Interviewer: The starting design is a nanobody against a bacterial DUF86 domain-containing protein.

Target sequence: MSQRDDLVYIRHMIDTANKAIDFVAGLSREDFDNNEQLRLAITHLLQIIGEAARRVSLEFRDTHPEIPWKAIVGMRSKVVHDYLNVDEDVVWNTVKNDLSPLVLELEKLLLKF

Starting nanobody: QVQLQESGGGLVQPGGSLRLSCAASGFTFSDYAMSWVRQAPGEGREWVSAISKDGSSTYYADSVKGRFTIARDNVKNTLYLLMDSLKSDDTAVYYCARSPFVIFPNEDNVIWGQGTQVTVSS

A model of the two together, with the target as the first chain:
Amino acid sequence: MSQRDDLVYIRHMIDTANKAIDFVAGLSREDFDNNEQLRLAITHLLQIIGEAARRVSLEFRDTHPEIPWKAIVGMRSKVVHDYLNVDEDVVWNTVKNDLSPLVLELEKLLLKF
Amino acid sequence: QVQLQESGGGLVQPGGSLRLSCAASGFTFSDYAMSWVRQAPGEGREWVSAISKDGSSTYYADSVKGRFTIARDNVKNTLYLLMDSLKSDDTAVYYCARSPFVIFPNEDNVIWGQGTQVTVSS
């Protein structure tokens, strides 16, 4: 796994996170609770972010601990409470509160290369 | 200079209540998400609850959902945890934590308080 490949996955995380942020822009928690299609779409985007993070090399992850790699890589387990149920509080809080600071940290990381 | 000081712990009977407080100083409190994290003896850290910087979003671990309430006062720079219906499993040191994230616990990006002991025993 080359450093160039790692940076491609980092960009993929950023782009996917920004898409999820855009999907909920201007919406309330009530809007989110009343839109199952949106919830499923966001849940899917979060899992894609987790998969992209999983593909970043362990060496790269170990040298950039400011990114919460373990939590991001484990996204599927975090957003799906068991194999049948989406954890809506986790999904909403992730997209509403955590993706923007994550994008900020990932963008700062890319400036080093 | 960044300081987090917890208070309000103590000994309580099962079914009882406590209110924890965390006084923050040395940073702009309203710019950060805040969390309560607990650690029982011989256990890892558990992220119990979190609240967004403006207080509009809250998160609770399943183990405390419906029993604990997190709140913040951005004028007094204080974080709270109201604990109701306490059980012996809630016995732990409770830490106030400043984190950029509500959901993504990352110990490397966290400022910790000194902790306050909560003991629930019959």

How does it sit?

Designer: Mostly through CDR3, which lies against a largely helical surface. Numbering each chain sequentially, binder F101, V102, I103 and F104 pack against the target, and the last three make backbone hydrogen bonds to target D98. In CDR2, S57 and T58 hydrogen-bond to target N97 and N93, while framework K65 forms a salt bridge with target D89. All structures and outcomes here are computed, and none has been measured.

Interviewer: What does I103S do in the binder's CDR3?

Designer: Predicted binding is reduced. Isoleucine rests against target K78, V90 and N93, whereas the serine variant cannot be placed reliably. A small polar side chain probably leaves that surface uncovered.

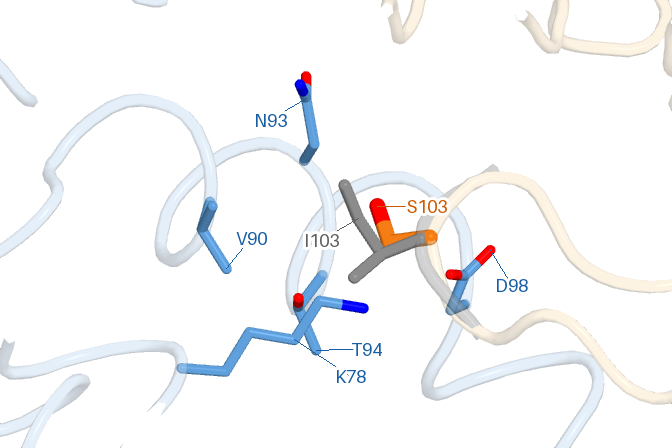
I103S, with the old side chain in gray, the new in orange, and target K78, V90, N93, T94 and D98 in blue. The close-ups each come from a single predicted structure, whose polar contacts are dashed; the text goes by what most predictions agree on, which may be fewer bonds.

Interviewer: And I103V?

Designer: Predicted binding is essentially unchanged, so isoleucine stays. Valine gives up target K78 and V90, but packs against N93 and D98 and keeps the backbone bond. A shorter branched hydrophobe apparently suffices.

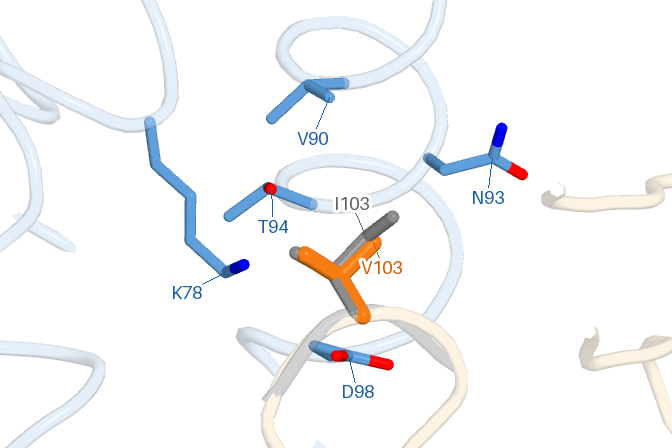
I103V beside target K78, V90, N93 and D98.

Interviewer: What about F101N?

Designer: It underperforms in silico. The binder's ring lies against target P68, D98, P101 and L102, and with asparagine no dependable pose emerges. This mostly nonpolar patch probably suits a small amide poorly.

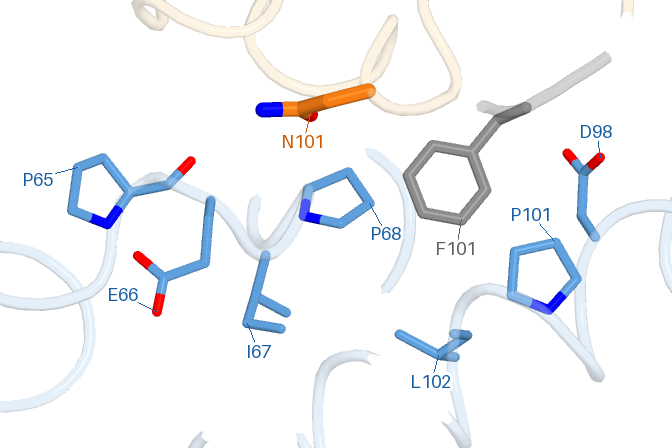
F101N overlaid on the earlier pose, with target P68, D98, P101 and L102.

Interviewer: And F101Y?

Designer: That variant is expected to be a stronger binder and becomes the incumbent, the design that later replacements build on. Tyrosine touches the same four target residues, while binder I103 loses contact with target K78. The contacts don't explain the gain.

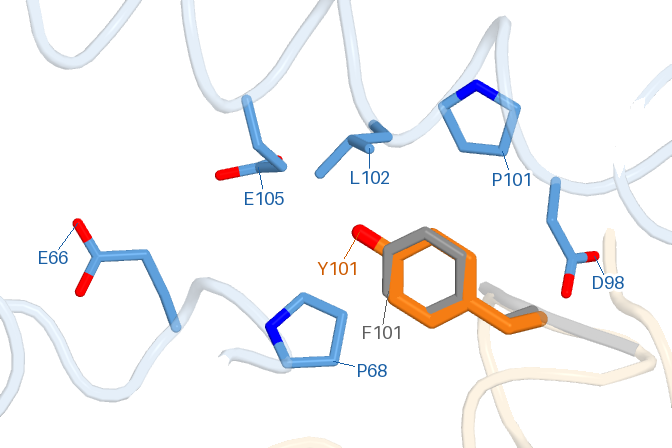
F101Y among target P68, D98, P101 and L102.

Interviewer: How does N106K fare?

Designer: It is about level by the score, and asparagine remains. Lysine still meets target P68 but loses the hydrogen bonds to the backbone of target P65 and E66, which suggests those bonds contribute little.

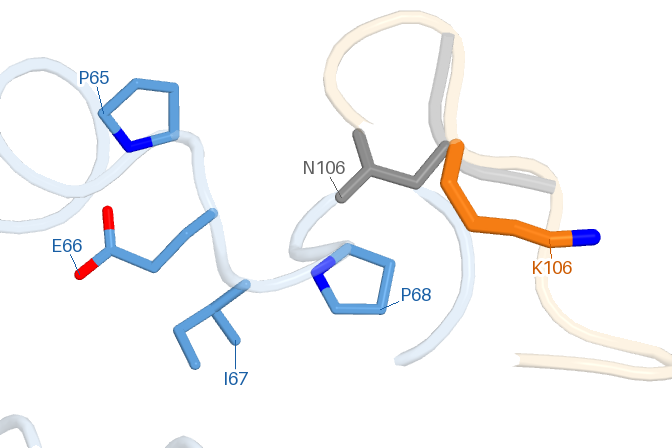
N106K next to target P65, E66, I67 and P68.

Interviewer: What happens with F104L?

Designer: Predicted binding is improved, and leucine joins Y101 in the incumbent. Phenylalanine touches target P68, A71, I72, M75, T94 and D98. Leucine keeps only A71, I72 and D98, along with the backbone bond, and binder N106 and N109 lose their hydrogen bonds to the target backbone. Leucine may fit more comfortably, but the contacts alone don't show why.

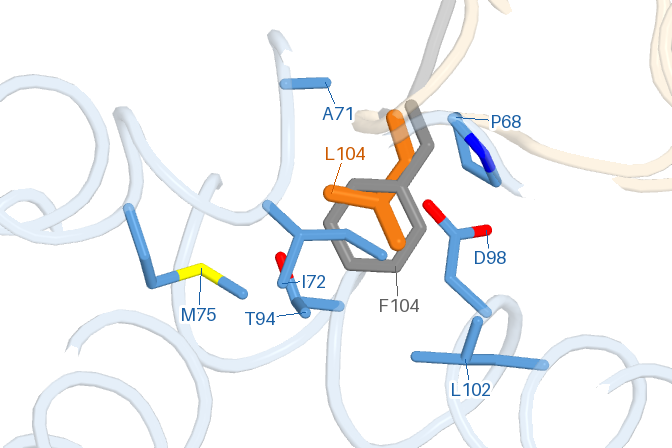
F104L with target P68, A71, I72, M75, T94 and D98.

Interviewer: And D108E?

Designer: It is inferior by the score and is dropped. In the incumbent, aspartate has no stable contact. The longer glutamate reaches target P65, and binder N109 regains its bond to the backbone of target E66. These added contacts leave the decline unexplained.

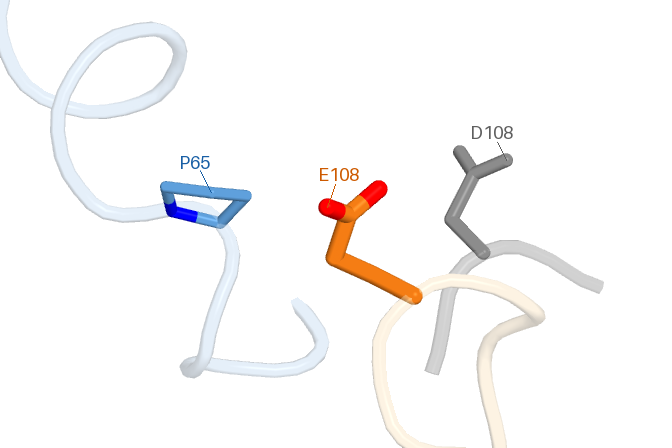
D108E near target P65.

Interviewer: What does V102R do?

Designer: Predicted binding is greatly reduced. Valine sits against target N93 and N97 while its backbone bonds to D98. The arginine variant has no reliable pose, perhaps because a long, charged side chain cannot fit where the loop lies so close.

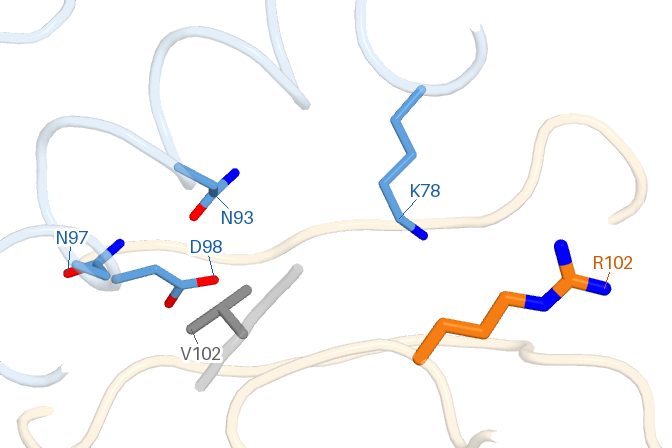
V102R overlaid on the earlier pose, with target K78, N93, N97 and D98.

Interviewer: And arginine next door, Y101R?

Designer: It is expected to be a much weaker binder. Tyrosine covers target P68, D98, P101 and L102, but the variant's placement is uncertain. Although D98 is acidic, the prolines and leucine seem to call for a ring more than a positive charge.

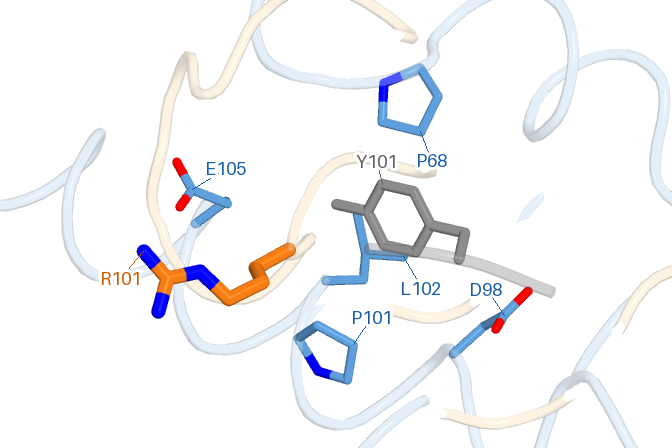
Y101R overlaid on the earlier pose, with target P68, D98, P101, L102 and E105.

Interviewer: How about P100K?

Designer: It outperforms the incumbent in silico and is carried forward. The binder's proline only grazes target N97, D98 and P101. Lysine lies against target E105 and forms a salt bridge with it. That charge pair plausibly explains the gain, though removing proline may also relax the loop.

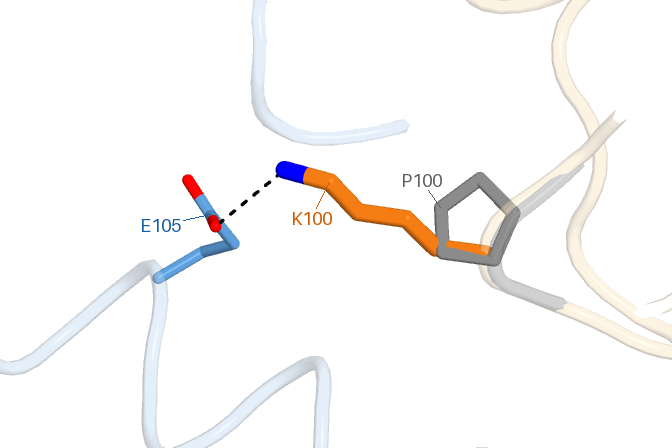
P100K with target E105.

Interviewer: In CDR2, what does S52K do?

Designer: It is far inferior by the score. Serine just brushes target N97, and the lysine variant lacks a trustworthy pose. A residue with little contact may still have little room around it.

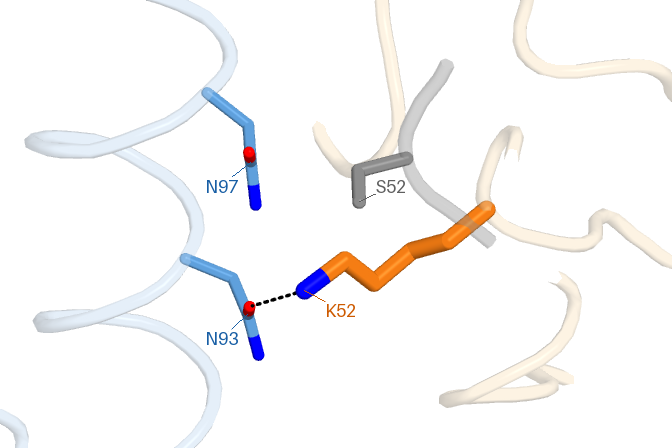
S52K near target N93 and N97.

Interviewer: And Y59R?

Designer: Predicted binding is sharply reduced. In the incumbent, tyrosine leans on target V90. Arginine instead meets target N93 and forms a salt bridge with D89, and CDR3 gains some packing. However, binder K65 loses its own bridge to D89, and binder T58 and V102 lose their contacts with N93. The new charge pair seems to displace a better arrangement.

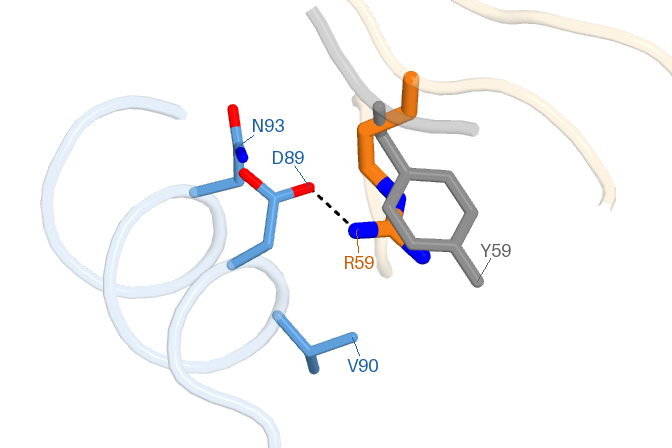
Y59R beside target D89, V90 and N93.

Interviewer: What about L104F, now that the binder has K100?

Designer: It underperforms in silico, so leucine stays. Phenylalanine keeps leucine's contacts and adds target P68, M75, T94 and L102. Leucine is thus preferred with either proline or lysine at binder position 100, despite touching less.

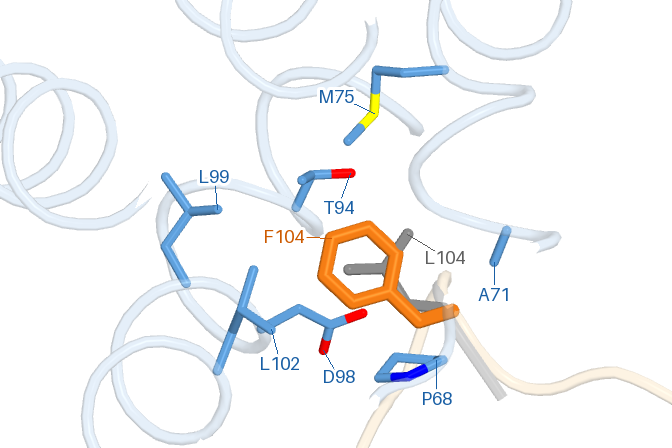
L104F among target P68, A71, M75, T94, D98 and L102.

Interviewer: How does I103E fare?

Designer: It is expected to be a far weaker binder. Isoleucine contacts target V90 and N93, while glutamate yields no convincing pose. It would probably put a negative charge beside nonpolar V90 and near the target's acidic D98.

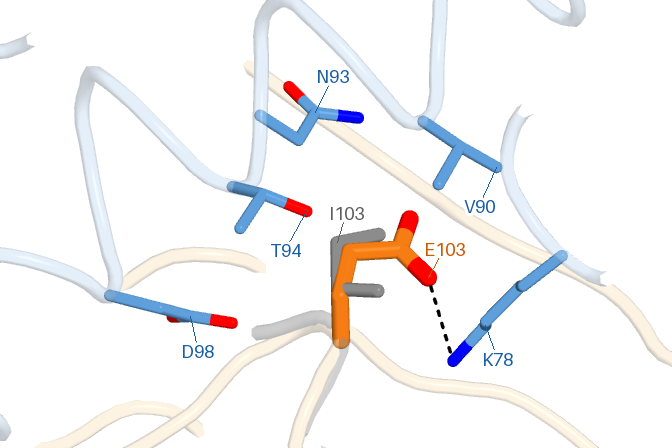
I103E with target K78, V90, N93, T94 and D98.

Interviewer: And S52R?

Designer: It underperforms by a wide margin in silico. Arginine packs against target N97 and hydrogen-bonds to it, where serine hardly reaches, so the contacts don't account for the loss. Together with the lysine variant, it suggests that bulk or positive charge is unwelcome here.

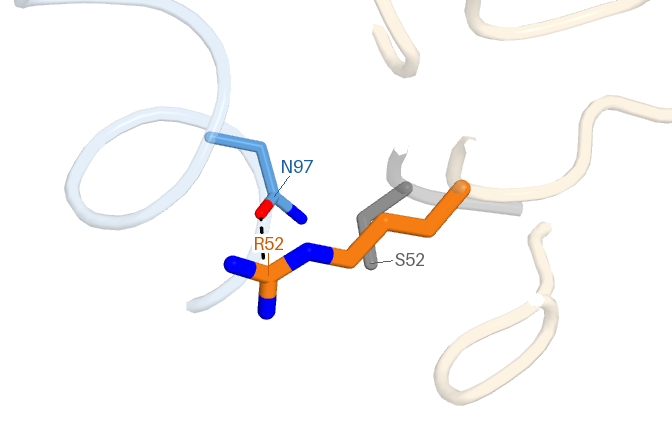
S52R next to target N97.

Interviewer: What does Y59A do?

Designer: Predicted binding is much reduced. Alanine loses tyrosine's contact with target V90 and only skims N93. Binder K100 gains contact with target P101, but binder D62 comes close to the like-charged target D87. Both replacements at position 59 give up V90, so the ring may help seat this side of the nanobody.

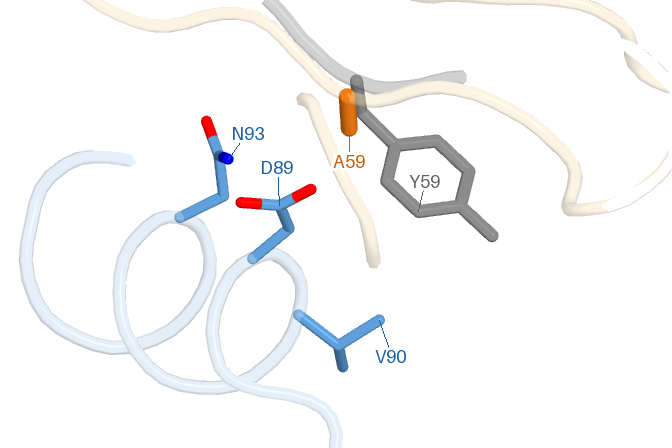
Y59A beside target D89, V90 and N93.

Interviewer: And V102K?

Designer: It is far inferior by the score, and valine stays. Valine packs against target N93 and N97 and bonds to D98 through its backbone, while the lysine variant cannot be positioned with confidence. As with arginine, length or charge is the likely problem.

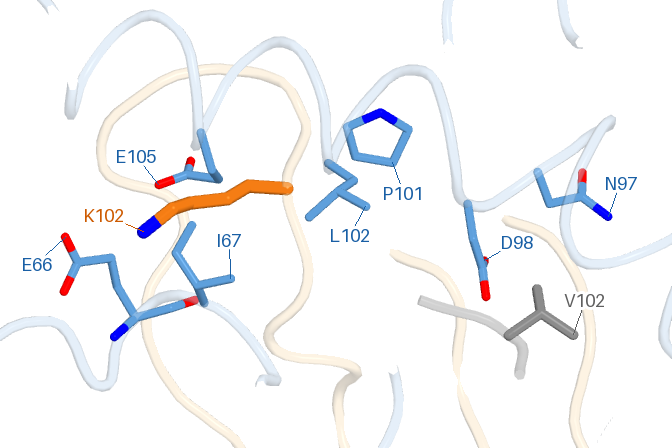
V102K overlaid on the earlier pose, with target N97, D98, P101, L102 and E105.

Interviewer: Which design is best overall?

Designer: The one carrying P100K, F101Y and F104L. It is expected to be a much stronger binder than the start, and its interface is predicted with confidence.

Its sequence: QVQLQESGGGLVQPGGSLRLSCAASGFTFSDYAMSWVRQAPGEGREWVSAISKDGSSTYYADSVKGRFTIARDNVKNTLYLLMDSLKSDDTAVYYCARSKYVILPNEDNVIWGQGTQVTVSS

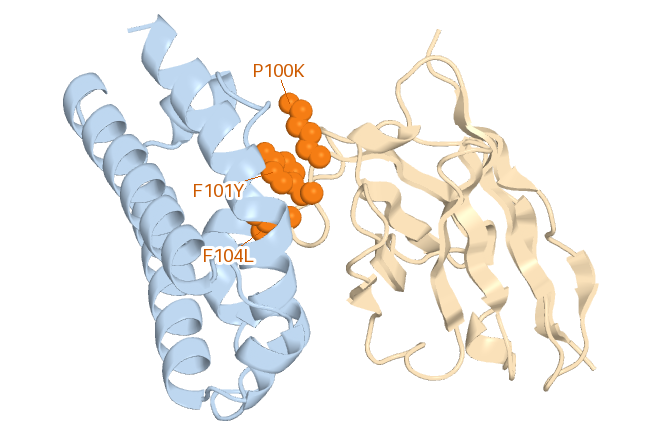
The final complex, with the target pale blue, the binder pale orange, and P100K, F101Y and F104L as orange spheres.

Interviewer: What does this target want from a binder?

Designer: The predictions favor a CDR3 whose backbone at positions 102 to 104 bonds to target D98. Around that anchor, they favor lysine at 100 to pair with target E105, tyrosine at 101 over the proline and leucine patch, and compact valine at 102. Position 103 takes a branched hydrophobe, isoleucine or valine, and 104 prefers leucine to phenylalanine against target A71 and I72.

Outside CDR3, they favor small serine at 52 and tyrosine at 59 against target V90. The best design also keeps the hydrogen bonds from binder S57 and T58 and the bridge from binder K65 to target D89, with binder D62 bonding to target H81.

They disfavor long, positive side chains at binder positions 52, 59, 101 and 102, loss of the ring at 59 or 101, serine at 103, and glutamate at 103 or 108. Extra contacts alone are a poor guide to predicted binding, especially when they displace existing ones.